# Tuning a nanobody against a ChrR cupin-like protein

The target is a ChrR cupin-like domain-containing protein from Pseudomonadota, and the sequence used here may cover just one domain of it. The binder is a 124-residue nanobody (VHH). Every structure and binding effect described here is a computer prediction, not a measurement.

Target sequence: MQISYETKASDSKIFSIFDKSWRDENLDWQPYSSDGRSNVDIVRLYDDRRNGVGPAGALLRYAPGASVPAHLHPGTELILVLEGELINDAGVHPAGTLEICAVGSIHTLSSKKGCIFLVIWEQPVQRLDE

Starting nanobody: QVQLVESGGSLVQPGGSLRLSCAASGRTDNLFLMGWFRQAPGKEREFVAAILWKSGKINYADSAKGRFTLSRDNTKNTVYLQMNSLKPDDTAVYYCAAAIRLREGGRTKYLRYWGQGTQVTVSS

Predicted structure:
């Protein structure tokens, strides 16, 4: 069974993101290598950015062993783990964990076993190369 | 604990220049990044520029490129923001930011600190 991204007579898009079978059947994952990412895929849920500024939302999928280098958060970032485990500076976080990254914060992310999470960016992140 | 002290905010005419400074004190041994954010009335705080302390690499927001220059004095743990060709849209409180990189229990943590801000007003 598939759920349309748009309901009749509505501008809303509906995603059954907790339903693994729904995700496996309905999401179009694309490689996401920007900002130093490797082994990461993305499904963009919405993208309201103009000239590199503004909010966006996506699902991210980390393959086992994936990592991203340190990023500065110019705006607030929300992360909700949907599947697997996400590693940050506070530890290992299973599905159901919500992280709120404050403006000006910095983190690295990785996953040993792989994971899928929802991300909402109020502003695009800034890559920090050492 | 890290303390940040900004200075240099002022009233300036469009097209003018200002230089902001921010000195970090306290526990700065593991200083990772220093930089600037700004917040205009009724808007969210936004990134302006930051420098990675070890490498010296600088990142600028698109709105700052070409007009603003970030520099530092390592011996004083101080960053400077030279702002040229100022526009009314640059009016904001400018906040110094710093981050400390620590290892705790085998994990890397980033602790972020803010200054109290310095007002920049660009008006004719």
């Amino acid at each position: 069974m598939q759920i349309s991204y748009e309901t009749k007579a509505s501008d809303s898009k509906i995603f059954s993101i907790f339903d693994k079978s729904w995700r496996d059947e309905n999401l179009d994952w694309q490689p996401y290598s920007s900002d130093g990412r490797s082994n990461v895929d993305i499904v963009r849920l919405y993208d309201d950015r103009r000239n590199g500024v503004g909010p966006a939302g996506a699902l991210l999928r980390y393959a086992p062993g994936a990592s991203v280098p340190a990023h500065l958060h110019p705006g607030t970032e929300l992360i909700l783990v949907l599947e697997g485990e996400l590693i940050n500076d506070a530890g290992v976080h299973p599905a159901g964990t919500l992280e709120i990254c404050a403006v000006g914060s910095i983190h690295t992310l990785s996953s040993k076993k792989g994971c899928i999470f929802l991300v909402i960016w109020e502003q695009p992140v800034q890559r920090l190369d050492e | 604990q890290v303390q940040l002290v900004e200075s240099g905010g002022s009233l300036v005419q469009p097209g003018g220049s200002l230089r902001l400074s921010c000195a970090a004190s306290g526990r700065t041994d593991n200083l990772f990044l220093m930089g600037w954010f700004r917040q205009a009335p009724g808007k969210e705080r936004e990134f302006v520029a930051a420098i990675l302390w070890k490498s010296g690499k600088i990142n600028y927001a698109d709105s700052a490129k070409g007009r603003f220059t970030l520099s530092r004095d390592n011996t004083k743990n101080t960053v400077y923001l030279q702002m040229n060709s100022l526009k009314p849209d640059d009016t904001a409180v400018y906040y110094c930011a710093a981050a400390i990189r620590l290892r705790e229990g085998g994990r890397t943590k980033y602790l972020r600190y803010w200054g109290q801000g310095t007002q920049v007003t660009v008006s004719s």

Residues are numbered sequentially along each chain, without an antibody numbering scheme.

The site combines a largely nonpolar surface, formed by target L72, P74, V103, G104 and I106, with the tail of the target chain, which runs from Q126 through L128 to the acidic D129 and E130. Target D89 and G91 provide a further patch. In the starting model, the nanobody's CDR1 lies against I106 and L128, CDR2 meets the tail, and CDR3 reaches D89, G91 and the stretch from V103 to I106. Framework aromatics cover L72, P74 and G104.

Each mutant is built on the working design, the strongest predicted binder up to that point, and is compared with it. Substitutions always refer to the nanobody.

## 1. R107H

With R107H in CDR3, predicted binding is reduced. The arginine rests against target D89 and G91, whereas the histidine mutant cannot be placed reliably on the target. Histidine is shorter and mostly uncharged at neutral pH, so it may be a weaker partner for this acidic patch. The starting nanobody remains the working design.

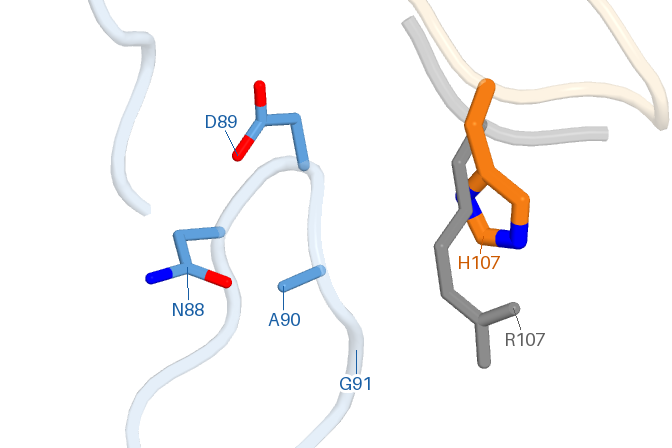
R107H beside target N88, D89, A90 and G91, with the old side chain in gray, the new one in orange and target residues in blue. Each close-up shows one of several predicted models, with close polar atoms joined by dashes; the discussion ignores those that don't recur across predictions.

## 2. N30S and R112T

Combining N30S in CDR1 with R112T in CDR3 gives a much better predicted binder. Position 30 makes no lasting contact as either asparagine or serine. At position 112, arginine hydrogen-bonds to the backbone of target V103 and lies against G104. Threonine keeps the G104 contact and bonds to the backbone of G104 instead.

Glycine leaves its backbone exposed, and a compact polar residue may settle there more easily than a long, flexible one. This makes R112T the likelier contributor, although the substitutions are not tested separately. Both enter the working design.

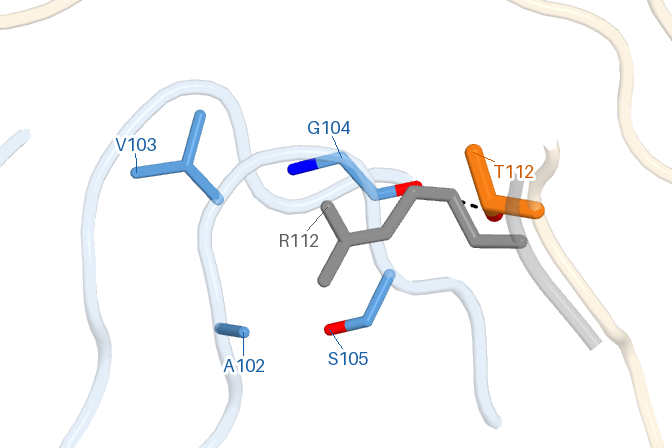
R112T beside target A102, V103, G104 and S105.

## 3. R101I and T112A

Predicted binding is sharply reduced by R101I and T112A, both in CDR3. The mutant has no dependable docked model, so only the old contacts can guide us. Binder T112 bonds to the backbone of target G104, and alanine removes its hydroxyl and some of its bulk. Binder R101 has no persistent target contact here, but a branched hydrophobic replacement could alter the loop. Either could be responsible, and neither is kept.

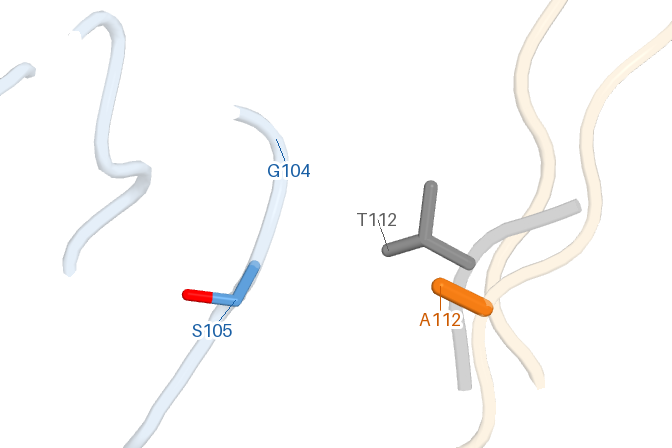
T112A next to target G104 and S105.

## 4. F32D

F32D, in CDR1, improves predicted binding. The phenylalanine lies against target I106 and L128, while the aspartate only grazes L128, and the nanobody shifts on the target. Binder K57 trades its contact with target D129 for a salt bridge to E130, and binder D62 reaches target V53. Framework F37 and F47 both lose target L72.

Giving up an aromatic contact with two hydrophobic residues does not explain a gain. The benefit may instead come from the new placement as a whole. D32 joins the working design.

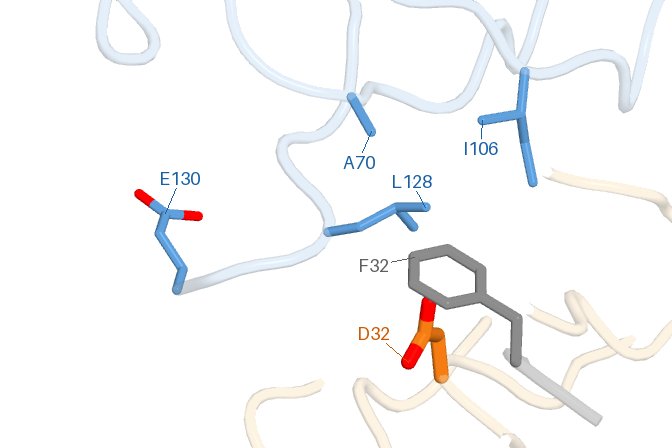
F32D among target A70, I106, L128 and E130.

## 5. L52V and Y110F

The mutant carrying L52V in CDR2 and Y110F in CDR3 is a much poorer predicted binder. Leucine 52 spans target L128 and E130, but the shorter valine reaches only L128. Tyrosine 110 touches target A70, I106 and L128, and phenylalanine, which lacks the hydroxyl, retains only A70 and I106. Both substitutions trim contact with the tail, which may leave it less securely held in this pose. The working design stays as it is.

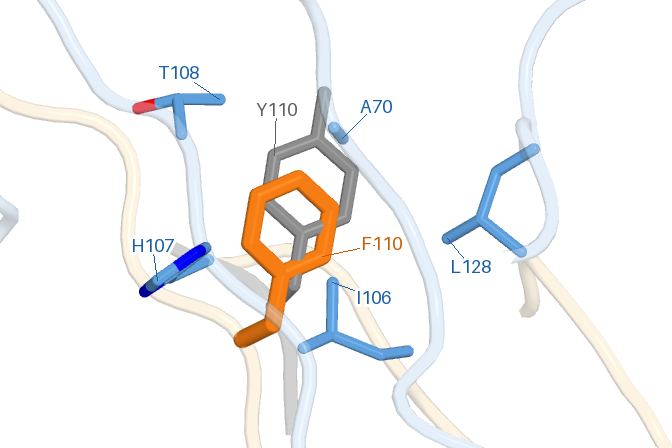
Y110F with target A70, I106, H107, T108 and L128.

## 6. L52V and K57S

Pairing L52V with K57S, both in CDR2, greatly reduces predicted binding. Valine again keeps target L128 and loses E130. Serine 57, short and neutral, cannot replace the lysine's salt bridge to E130 and makes no stable target contact.

Binder F47 gains target L72 and binder K109 gains target D89, but these apparently do not compensate for two positions releasing the end of the tail. The pair is discarded.

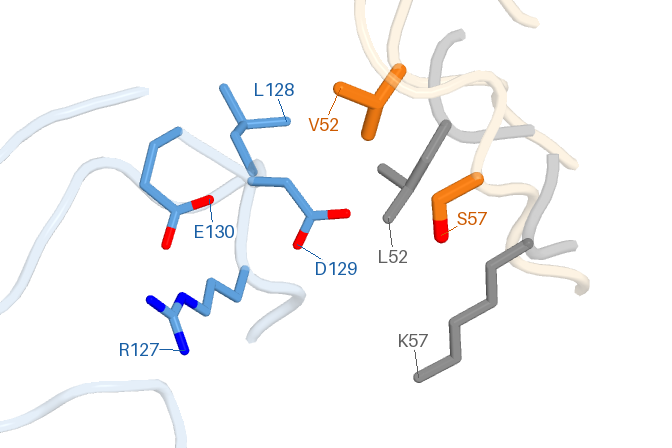
L52V and K57S alongside target R127, L128, D129 and E130.

## 7. S30N, D32F, L111I and T112M

Here S30N and D32F restore the original CDR1, while L111I and T112M alter CDR3. Predicted binding is strongly reduced, and the mutant's position on the target is uncertain.

In the working design, binder S30 makes no regular contact, D32 skims target L128, and L111 skims target I106. Only T112 has a hydrogen bond, to the G104 backbone. A longer, nonpolar methionine may fit poorly there, but four simultaneous changes prevent us from assigning the loss. None is carried forward.

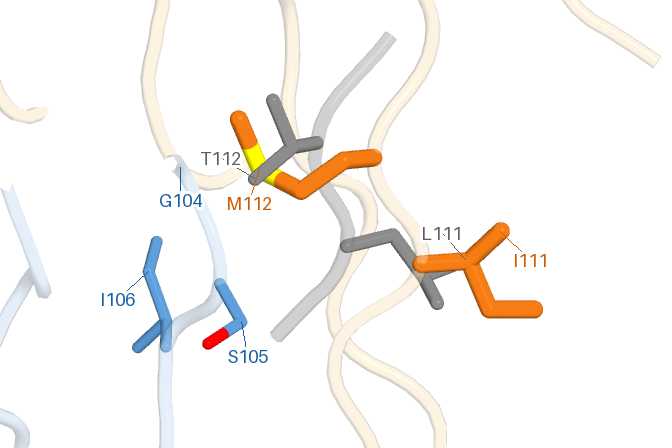
T112M and L111I near target G104, S105 and I106.

## 8. Y110F

On its own, Y110F makes a poorer predicted binder. The phenylalanine touches the same target residues as the tyrosine: A70, I106 and L128. The losses appear elsewhere, as binder L33 leaves target L128 and binder L52 leaves E130. Removing the hydroxyl may subtly change how the nanobody sits against the tail in this background, an effect the ring's own contacts would not reveal. The working design keeps Y110.

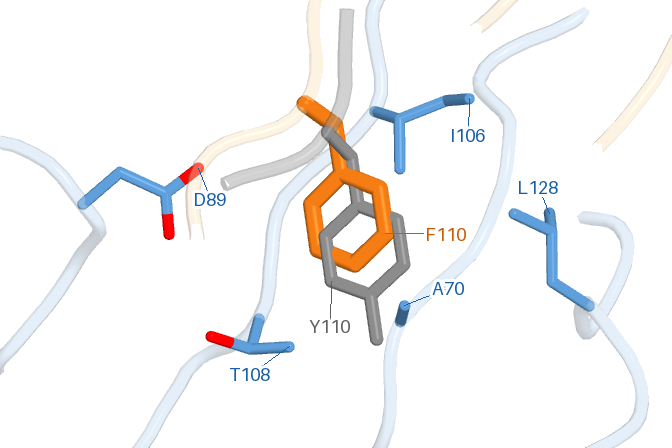
Y110F surrounded by target A70, D89, I106, T108 and L128.

## 9. K57R, A99F, Y110G and T112Q

K57R in CDR2, together with A99F, Y110G and T112Q in CDR3, leaves predicted binding greatly reduced. No trustworthy arrangement of the complex emerges.

Arginine preserves the charge that binder K57 offers to target E130, but the other changes are more drastic. Phenylalanine adds bulk where A99 just brushes target I106. Glycine removes the ring covering target A70, I106 and L128, and glutamine lengthens the residue facing G104. Losing that ring is a plausible cause, though not an isolated one. All four are dropped.

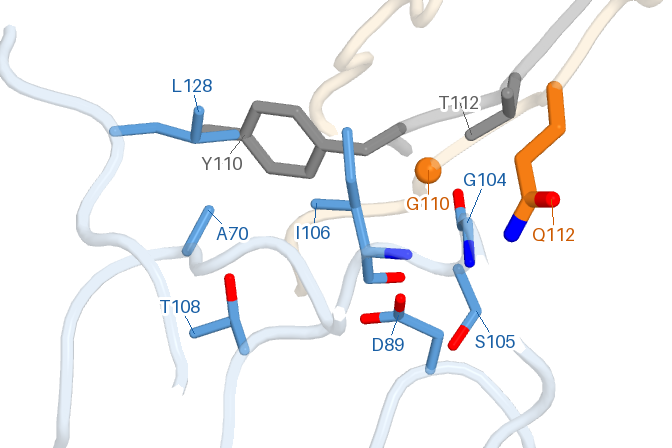
T112Q and Y110G with target A70, D89, G104, S105, I106, T108 and L128.

## 10. D32Y and L33M

With the CDR1 substitutions D32Y and L33M, predicted binding is reduced. Tyrosine reaches target I106, L128 and E130, where aspartate only brushed L128. Methionine, however, makes just glancing contact with target L72 and I106, whereas leucine sat against L72 and L128.

The nanobody shifts, bringing binder F47 onto target L72 and binder R107 and K109 onto target D89, but breaking the salt bridge from binder K57 to E130. The losses at positions 33 and 57 may outweigh these additions. The working design is retained.

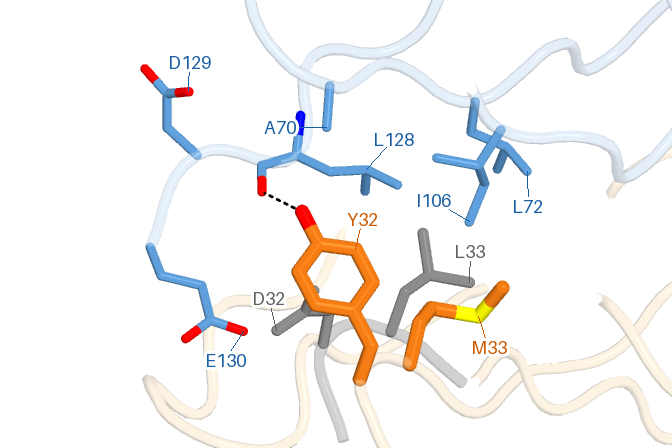
D32Y and L33M near target A70, L72, I106, L128, D129 and E130.

## 11. L52Y, K57S, N59H and A99D

A far poorer predicted binder results from L52Y, K57S and N59H in CDR2 plus A99D in CDR3. Its docking is too uncertain to read new contacts from.

The CDR2 substitutions all affect residues that hold the target's tail: L52 against L128 and E130, K57 paired with E130, and N59 hydrogen-bonded to Q126. Aspartate 99 also introduces a charge near the hydrophobic target I106. Any of these could contribute, and the set is not adopted.

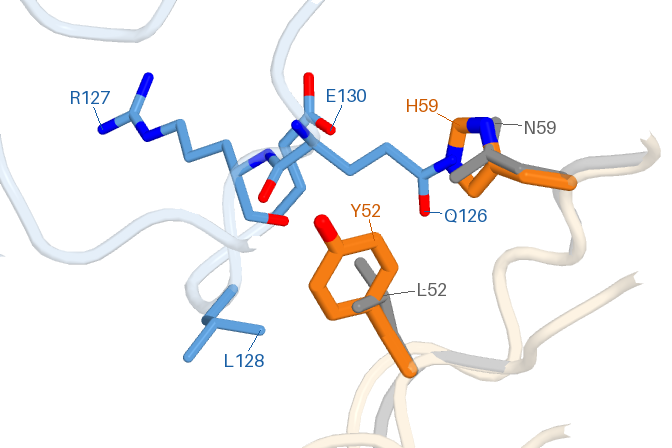
L52Y and N59H, with the mutant laid onto the working design's pose, beside target Q126, R127, L128 and E130.

## 12. L52V

Predicted binding is reduced by L52V alone. As before, valine holds target L128 but falls short of E130, while binder K109 gains target D89. In this pose, leucine's extra reach appears useful.

The drop is smaller than in mutants 5 and 6, suggesting that Y110F and K57S each added a cost there. L52 stays in the working design.

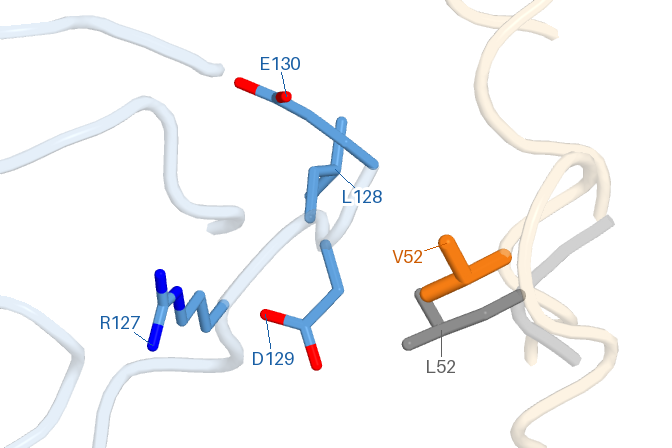
L52V next to target R127, L128, D129 and E130.

## 13. L52I, S55D, Y110F and T112R

This mutant joins L52I and S55D in CDR2 to Y110F and T112R in CDR3, and it is a much poorer predicted binder. The modelling does not settle on a credible complex.

Binder S55 hydrogen-bonds to the backbone of target E130, and an aspartate here could be repelled by the acidic tail. Isoleucine reshapes the contact with L128 and E130, phenylalanine removes the hydroxyl from the ring facing A70, I106 and L128, and arginine displaces the threonine at G104. Their separate effects are unknown, and none is kept.

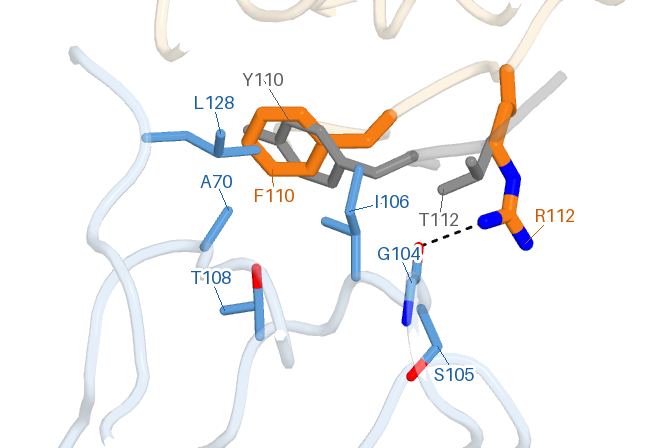
Y110F and T112R with target A70, G104, S105, I106, T108 and L128.

## 14. D32F, L33V, L52V and Y110F

When D32F and L33V in CDR1 are combined with L52V in CDR2 and Y110F in CDR3, predicted binding is improved. The nanobody shifts, and F32 spans target A70, I106, L128 and E130, where aspartate scarcely met L128. Valine 33 gives up leucine's fuller contacts with target L72 and L128 and only brushes I106 and L128. Valine 52 keeps L128 and exchanges E130 for D129, while F110 keeps A70 and I106 and exchanges L128 for H107.

Elsewhere, binder F47 regains target L72, and binder S55 bonds to the D129 backbone and rests against E130. The K57 salt bridge to E130 is lost, as are binder N59's packing against Q126 and binder D62's contact with V53.

L52V and Y110F each reduced predicted binding alone, so context matters. One reading is that the smaller V33 makes room for F32 to cover the tail, relieving positions 52 and 110 of that role. No mutant isolates this effect. All four substitutions enter the working design.

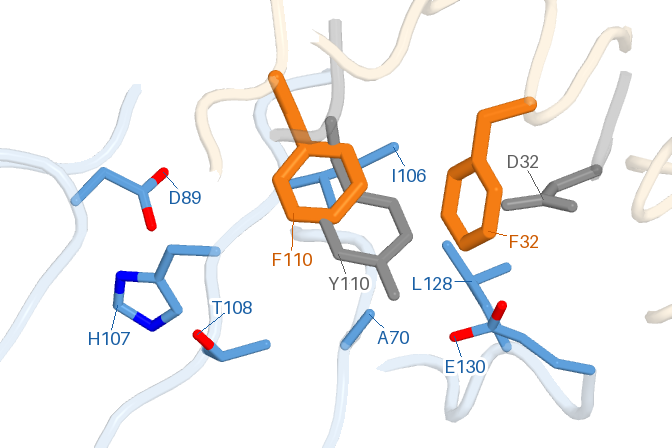
Y110F and D32F among target A70, D89, I106, H107, T108, L128 and E130.

## 15. F32H, R101N, T108Y and K109R

F32H in CDR1, with R101N, T108Y and K109R in CDR3, sharply reduces predicted binding. The mutant cannot be positioned with any certainty.

Histidine puts a smaller, more polar ring where F32 covers target A70, I106, L128 and E130. Binder R101 now forms a salt bridge with E130, which neutral asparagine cannot reproduce. The other two substitutions enlarge residues at target D89, which T108 grazes and K109 lies against. The first two offer the clearest explanation, without being separable from the rest. The working design stands.

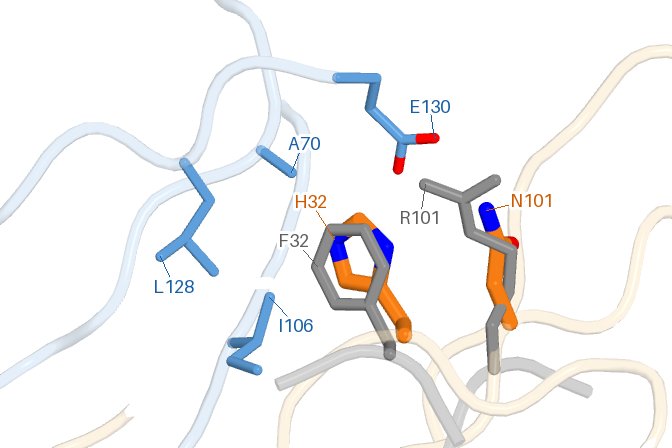
F32H and R101N near target A70, I106, L128 and E130.

## The resulting design

Mutant 14 is the best overall and a much better predicted binder than the starting nanobody. It differs from the start by N30S, L33V, L52V, Y110F and R112T, with position 32 back at phenylalanine. Its interface is modelled with confidence, although framework E44 sits close to the like-charged target E122.

Final nanobody: QVQLVESGGSLVQPGGSLRLSCAASGRTDSLFVMGWFRQAPGKEREFVAAIVWKSGKINYADSAKGRFTLSRDNTKNTVYLQMNSLKPDDTAVYYCAAAIRLREGGRTKFLTYWGQGTQVTVSS

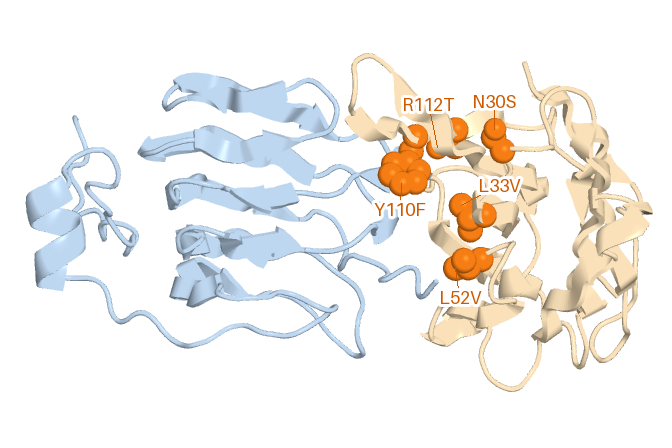
The whole final complex, with the target in pale blue, the nanobody in pale orange and side chains that differ from the start as orange spheres.

## What this target wants from a binder

The predictions favor aromatic cover for the nonpolar surface. Binder F32 and F110 share target A70 and I106, with F32 extending to L128, while framework F37, F47 and W114 cover target L72, P74, V103 and G104. At binder position 112, they favor a compact polar threonine that bonds to the G104 backbone. Every mutant replacing it is a poorer predicted binder, though each carries other changes too.

At the target's tail, the models favor an aliphatic residue at binder position 52 against L128, hydrogen bonds from binder S55 and N59, and positive charge near D129 and E130, supplied by binder K57 and R101. At target D89, binder R107 is preferred to histidine, with K109 alongside.

The predictions argue against removing these basic side chains or the ring at 110, and suggest caution about adding an acid at 55 or 99. They also warn against judging positions 32, 33, 52 and 110 independently: V52 and F110 reduce predicted binding beside D32 and L33, yet belong to the best predicted binder beside F32 and V33.